# Side-chain replacements in a minibinder against a Flammeovirga phosphatase domain

The target is a PPM-type phosphatase domain-containing protein from Flammeovirga, and the sequence used here may be just one domain of it. The site consists mainly of two loops, far apart in sequence, and a neighbouring helix.

Target sequence: MEKIKIDIGGYTRPIAGEKKNGDAIFIHQQEDICFFAVIDGIGHGAPAFEISQKIKAFISQNFHTDISRLIQETHQHMLGSEGAALGIGTILHNTLYFGSLGNITCRVINDGNVTLLSTDGLLGVRGRTAKVSSRNLHDEDVILMYSDGVDSSFANEKFKNYHLFSSEILAKKIIKQWGSIFDDASLIAVKIRK

Starting minibinder, 89 residues: SERYVQLLERASRTTLLAGGTSSDFVSNAVGVALRPWAAALAARLAARTGDPRGAEREARRQALEMHRRVQRVINPSEEEVNRRRRAQQ

This is the structural model for those sequences.
């Protein structure tokens, strides 16, 4: 069986005028697993940065492929905080899995455009069992996972040149054009080749 | 509104004249300037309409539109760059 080729990269930046970013991203890629997360600490500036960095540290030390359980564990770790949104994606064998708590969006773009379901809530404050969506991956799929600082209307524009850019460059281009001046902004892009 | 338009134009021109790595600098400076502008617009719209949430949404929409217009000027697409090159031939 031919293995899929995965190009993964992300970009994150703070709200204009702040040096500390209330968002964070985490990417881990090994031979058999691709794991990625977008973290959106509530608010902006130093308080949001402290929240997002605590979550990132916890995830980097404890991640595994049971997304719903990891979100629950992270929620318990962050009890008493002001809260965050968290989205987690994994790619195993040929299947994308996505789960979230809060406003993290995951889309898959090829000929069409599919948005995966997210779970309402606020990590560390209003926990819920995260529903995990799955989707088989196809050649030339582009997965985009992003915080609500990215204006989703970018996806109404046809991205004719996806194949010309690495995932990291694509993430930066989307955020430069479609990132909100009112929020931190983060996006992870994953390009699939078979 | 006219004052903020002049500020946006000046920031864009200063970046182009300086010749630096400054599209990120201009984008950041414009974002910082547009937030108080959007707040002032939201207050005026709320006073006229009696709908402060709708006023805030509209003011944010206008500020984001202006920021994106500046972005297209300082970071033109490859299609726009190529179109300019063809028109010069």
């Amino acid at each position: 069986m031919e293995k899929i080729k995965i190009d993964i990269g992300g970009y994150t930046r703070p709200i204009a005028g702040e040096k500390k970013n209330g968002d964070a991203i985490f990417i881990h890629q090994q031979e058999d697993i691709c794991f990625f997360a977008v973290i959106d600490g509530i608010g902006h500036g130093a308080p949001a940065f402290e929240i997002s960095q605590k979550i990132k540290a916890f995830i980097s030390q404890n991640f595994h492929t049971d997304i719903s359980r990891l979100i629950q564990e992270t929620h318990q770790h962050m009890l008493g905080s002001e809260g965050a949104a968290l989205g987690i994606g994994t790619i195993l064998h040929n299947t994308l899995y996505f789960g979230s708590l809060g406003n993290i969006t995951c889309r898959v773009i090829n000929d069409g455009n599919v948005t995966l379901l997210s779970t309402d809530g606020l990590l560390g404050v209003r926990g819920r069992t995260a529903k995990v969506s799955s989707r088989n991956l196809h050649d030339e799929d582009v997965i985009l996972m992003y915080s609500d600082g990215v204006d989703s209307s970018f996806a109404n524009e046809k991205f004719k040149n996806y194949h010309l850019f690495s995932s990291e460059i694509l993430a930066k281009k989307i955020i430069k054009q479609w990132g909100s001046i009112f929020d931190d902004a983060s996006l992870i892009a994953v390009k699939i080749r078979k | 509104s006219e004052r903020y338009v002049q500020l946006l134009e000046r920031a864009s021109r200063t970046t182009l004249l300086a010749g630096g790595t400054s599209s990120d600098f201009v984008s950041n400076a414009v974002g910082v300037a547009l937030r108080p502008w959007a707040a002032a617009l939201a207050a005026r719209l709320a006073a006229r309409t009696g709908d402060p949430r709708g006023a805030e949404r509209e003011a944010r929409r206008q500020a984001l539109e202006m920021h994106r217009r500046v972005q297209r000027v300082i970071n033109p697409s490859e299609e726009e760059v190529n179109r300019r090159r063809r028109a010069q031939q």

All structures and binding outcomes described here are computed, and however plausible they seem, none has been measured.

The starting binder meets the target with its second and third helices. They face Ile15, Ala16 and Gly17 in one target loop, and Ser180, Ile181 and Phe182 in the other. Salt bridges join binder Asp24 to target Lys176 and binder Arg68 to target Asp151. Each step makes one replacement in the reference, meaning the best design so far, which at first is the starting design.

1. Relative to the reference, is the H67Q variant predicted to be a tighter or a looser binder? Neither; its computed affinity is about the same. His67, in the binder's third helix, rests against target Ile181. Glutamine keeps that contact and adds hydrogen bonds to the backbone of target Gly179 and Ile181. Polar groups give up bonds to water when they pair with each other, which may explain why the new bonds bring no clear benefit. The reference keeps His67.

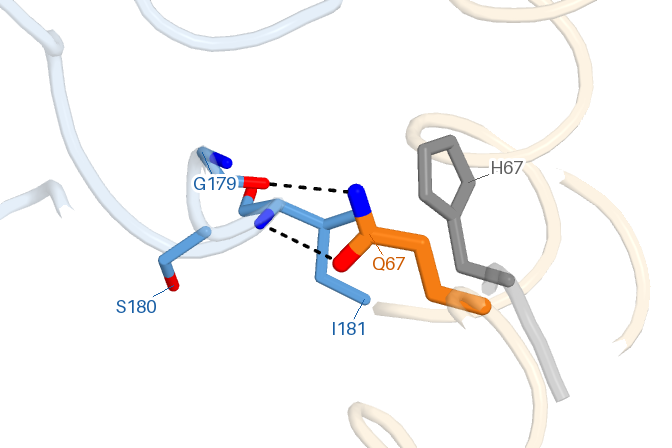
Close-up of H67Q, with the old side chain in gray, the new one in orange, and target Gly179, Ser180 and Ile181 in blue. Dashes in these pictures mark polar contacts in a single prediction; the discussion ignores those that don't recur across predictions.

2. Does R60L help or harm predicted binding? It harms it greatly. Arg60, in the binder's third helix, lies against the ring of target Phe182, whereas the leucine variant cannot be placed reliably on the target. Leucine might seem a natural partner for an aromatic ring, but it is shorter than arginine, branched and uncharged. Arginine's reach or its flat, positive tip may be what this position needs. Arg60 stays.

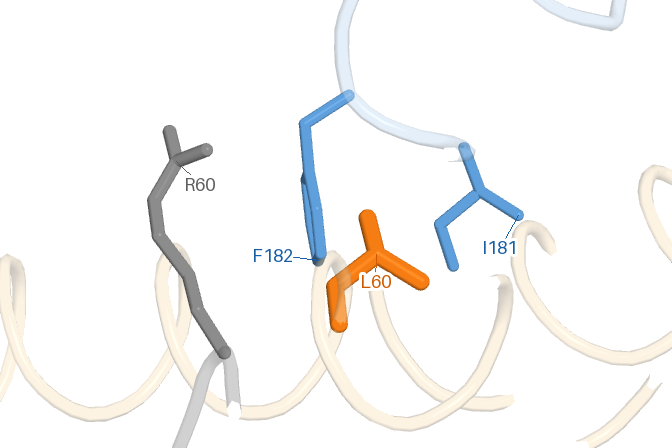
R60L beside target Ile181 and Phe182, with the variant laid onto the reference pose.

3. Would Q71M be a gain or a loss for binding? A large predicted loss. Gln71, in the binder's third helix, only grazes target Lys176 and Gln177, yet with methionine no dependable binding arrangement emerges. An amide may suit these polar neighbours better than a greasy chain does, but such light contact does not explain so large an effect. The replacement is dropped.

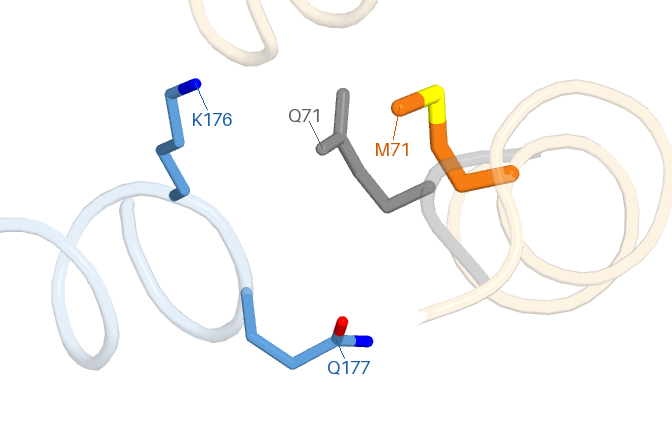
Q71M near target Lys176 and Gln177, with the variant superimposed on the reference pose.

4. Is A63Y an upgrade? No, it is predicted to be a severe downgrade. Binder Ala63, in the third helix, sets its methyl group against target Phe182. With tyrosine, the binder's position becomes uncertain. The likely reason is space: alanine lets the target's ring come close to the helix, and a bulky side chain would compete for that room. Alanine is retained.

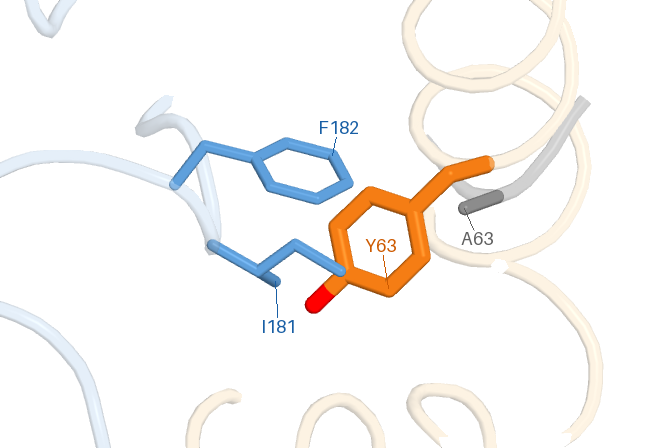
A63Y with target Ile181 and Phe182, the variant overlaid on the reference pose.

5. Does N28D damage binding to the target? It doesn't; predicted binding is stable. Asn28, in the binder's second helix, touches target Ala16 and hydrogen-bonds to the backbone of Gly17. Aspartate, nearly identical in size and shape, does both as well. The added negative charge seems to be tolerated without being useful, and the reference keeps Asn28.

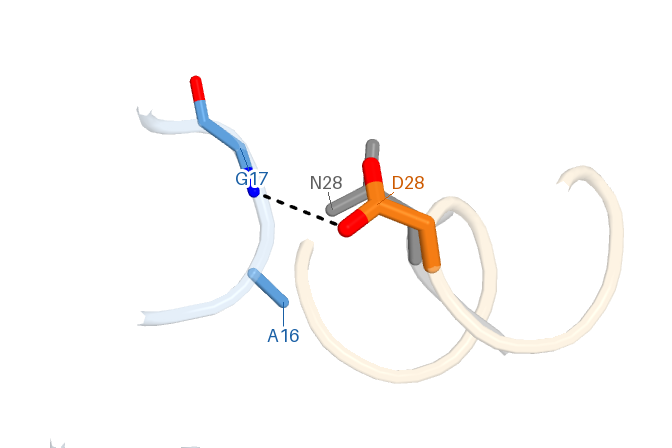
N28D next to target Ala16 and Gly17.

6. Is the E79A variant expected to bind more tightly or more loosely than the reference? Neither; its modelled affinity roughly matches. Glu79, far along the binder's third helix, only brushes target Lys160, and alanine makes no lasting contact. Opposite charges that meet loosely in water often contribute little, which would fit this result. The reference is unchanged.

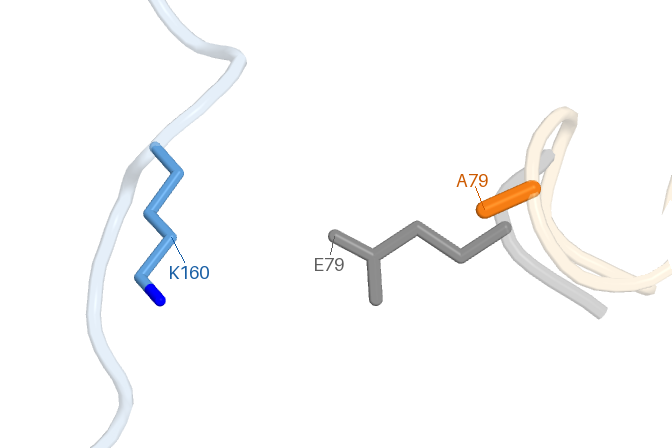
E79A shown with target Lys160.

7. Put plainly, does A63F help or harm? It harms predicted binding badly. The close fit of binder Ala63 against target Phe182 again gives way to a complex with no trustworthy placement. Phenylalanine is tyrosine without the hydroxyl, so the two results together point to the bulk of the ring as the problem. Ala63 remains.

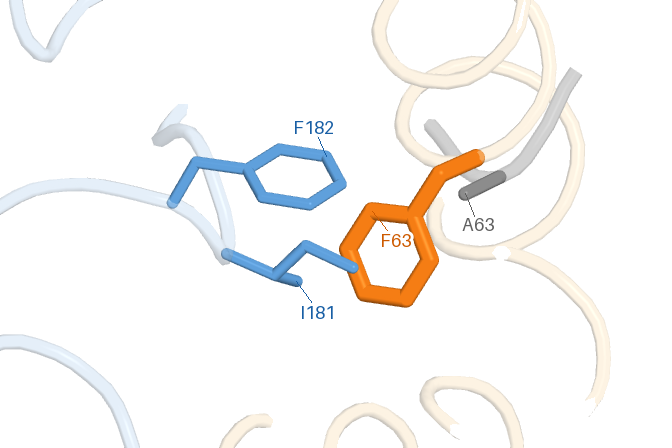
A63F beside target Ile181 and Phe182, with the variant laid onto the reference pose.

8. Would N28W count as a gain or a loss? A loss in predicted binding. Binder Asn28 reaches target Ala16 and the Gly17 backbone with a short polar side chain, while the tryptophan variant finds no convincing way to sit on the target. Its large double ring probably cannot fit so near the loop and reproduce the hydrogen bond. It is not carried forward.

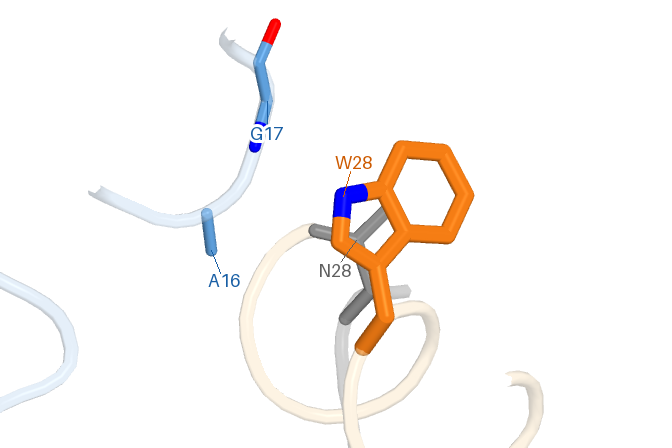
N28W alongside target Ala16 and Gly17.

9. Is N28F an upgrade on the reference? No, a steep downgrade in computed binding. Phenylalanine's side chain cannot make the hydrogen bond from binder Asn28 to target Gly17, and the complex is again poorly defined. Since aspartate is tolerated and both aromatics are not, this position appears to need something small and polar. Asn28 stays.

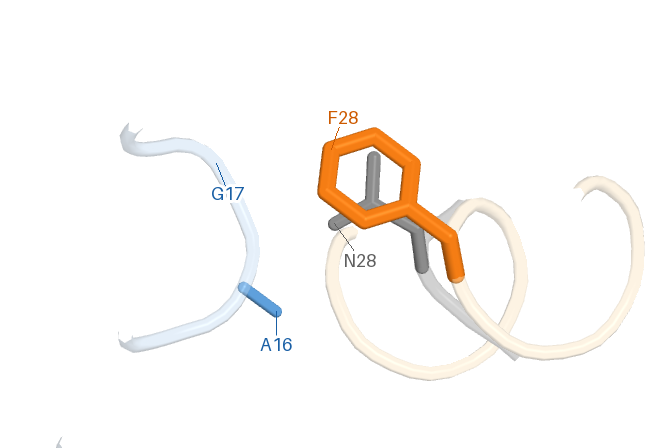
N28F with target Ala16 and Gly17.

10. Does R35L damage binding? It does; predicted binding suffers heavily. Arg35, in the binder's second helix, spans both target loops, lying against Ile15 and Phe182 while hydrogen-bonding to the backbone of Ala16 and Ile181. The leucine variant has no reliable bound position. Leucine lacks both the length and the side-chain hydrogen-bond donors of arginine, so it presumably cannot bridge the loops. Arg35 is kept.

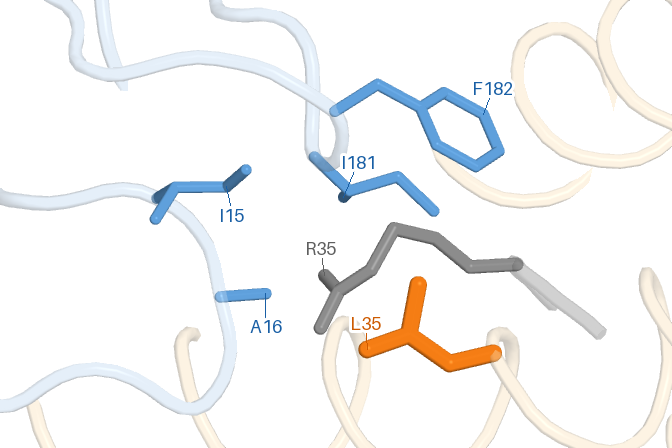
R35L among target Ile15, Ala16, Ile181 and Phe182.

11. Compared with the reference, is the R60E variant a tighter or a looser binder? Looser, by prediction. Like binder Arg60, glutamate leans on target Phe182, so the contact itself survives. The difference may lie in its quality, since the face of an aromatic ring attracts a positive group and offers little to a negative one. The reference stands.

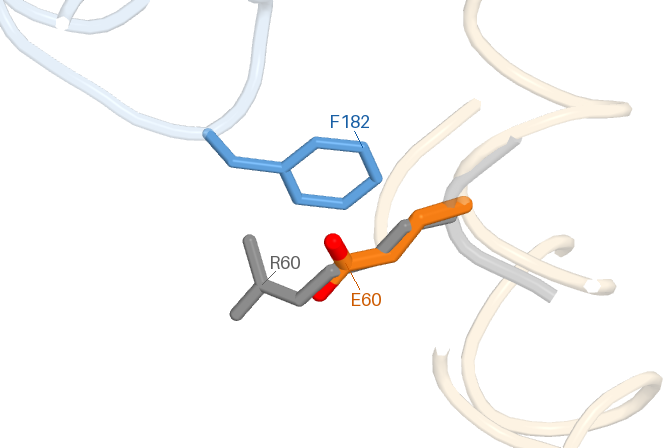
R60E next to target Phe182.

12. Does L64N help or harm the binder? It helps predicted binding greatly. Leu64, in the binder's third helix, sits against target Ser180 and Phe182. Asparagine preserves those contacts and adds hydrogen bonds to Ser180 and the backbone of Ile181. An amide of about leucine's size probably satisfies polar groups on the loop that leucine could only cover. New hydrogen bonds to this same loop made little difference in step 1, so their placement seems to matter. The L64N variant becomes the reference.

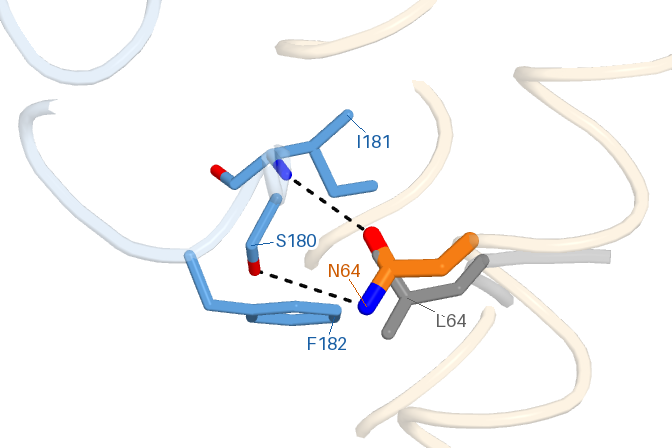
L64N with target Ser180, Ile181 and Phe182.

13. Would R60Y be a gain or a loss against this new reference? A predicted loss. Tyrosine maintains the contact that binder Arg60 makes with target Phe182, but elsewhere binder Arg35 loses its hydrogen bond to the backbone of target Ile181. The ring may shift the fit around Phe182, which both binder positions touch. Aliphatic, acidic and aromatic replacements have each fared worse than Arg60, and it stays.

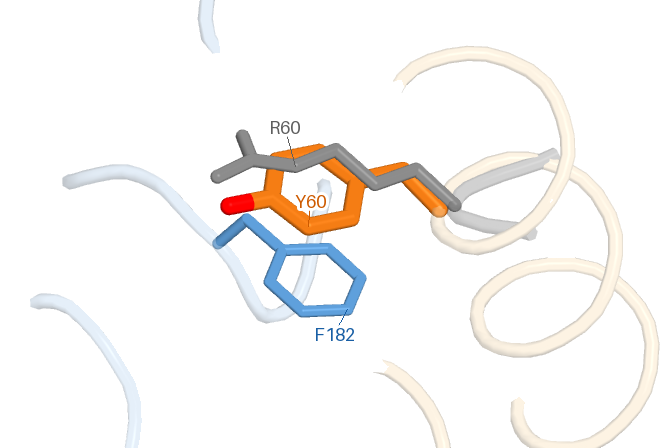
R60Y beside target Phe182.

14. Is P76E an upgrade? Yes, a large upgrade in predicted binding. Neither proline nor glutamate at this position in the binder's third helix holds a steady contact with the target, and the changes appear elsewhere. Binder Ser23 gains a hydrogen bond to target Lys176, binder Asp24 gains a salt bridge to target Lys172, and binder Gln71 settles against target Gln177. Meanwhile, binder Asn28 loses touch with target Ala16. Proline lacks the backbone NH that a regular helix uses, so removing it may let the binder seat itself better, although a contribution from glutamate itself cannot be excluded. P76E joins L64N in the reference.

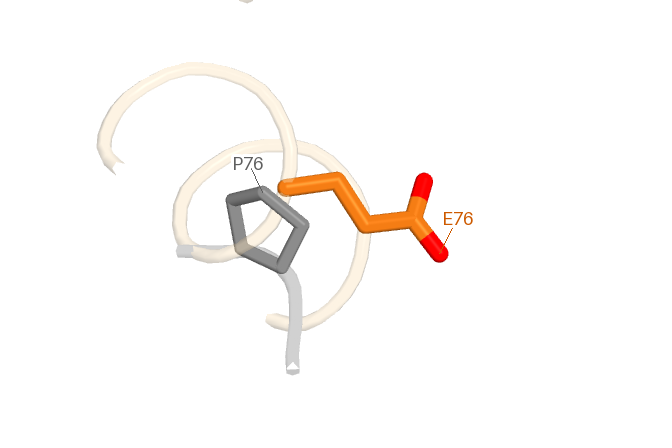
P76E, with no target residue near enough to be drawn.

15. Does A33L damage binding to the target? It doesn't; modelled binding holds about level. Neither Ala33, in the binder's second helix, nor the leucine replacing it engages the target consistently. The extra hydrophobic surface apparently has no partner there, and the replacement is not adopted.

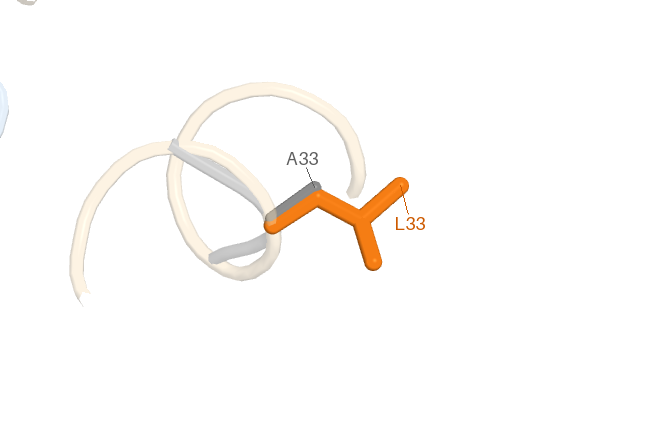
A33L, with no target residue close enough to appear.

The best design overall carries L64N and P76E. It is predicted to bind far better than the starting design, and its interface is modelled with confidence.

Final sequence: SERYVQLLERASRTTLLAGGTSSDFVSNAVGVALRPWAAALAARLAARTGDPRGAEREARRQANEMHRRVQRVINESEEEVNRRRRAQQ

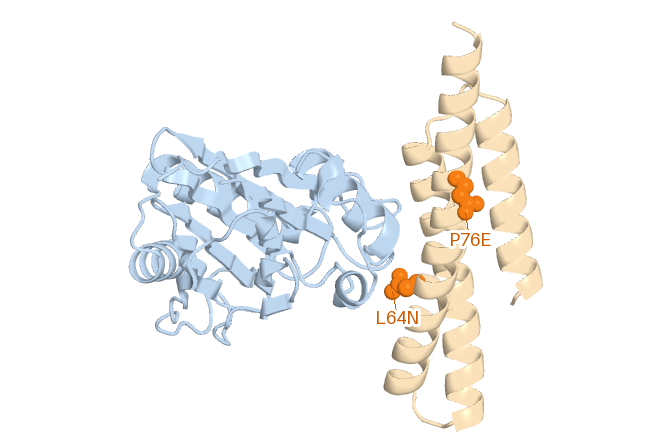
The whole final complex, with the target in pale blue, the binder in pale orange, and the L64N and P76E side chains as orange spheres.

What does this target want from a binder? The predictions favor a close fit around target Phe182, supplied by binder Arg35, Ala38, Arg60, Ala63 and Asn64. Within that group they prefer long, positive arginines at 35 and 60, a very small side chain at 63, and a compact amide at 64 that bonds to target Ser180 and the Ile181 backbone. Arg35 still touches both loops in the final model, though its earlier backbone hydrogen bonds are not evident there. Nearby, binder Leu34 and His67 cover target Ile181, with glutamine tolerated at 67. At the other loop, binder Val32 meets target Ala16, and position 28 is best served by asparagine or aspartate bonding to the backbone of target Gly17.

Around this core, the favored design is polar. Binder Ser23 and Asp24 engage target Lys176, and Asp24 also reaches Lys172. Binder Arg68 and Arg72 pair with target Asp151 and Glu157 respectively, while binder Gln71 and Asn75 meet target Gln177. Of these binder positions only 71 was varied, so the others' roles rest on the modelled structure alone. Away from direct contact, glutamate is preferred to proline at binder position 76.

The predictions argue against aromatic rings at binder positions 28 and 63, leucine at 35, methionine at 71, and leucine, glutamate or tyrosine at 60. Although the site has a hydrophobic centre, no replacement that makes the binder greasier improves its predicted binding.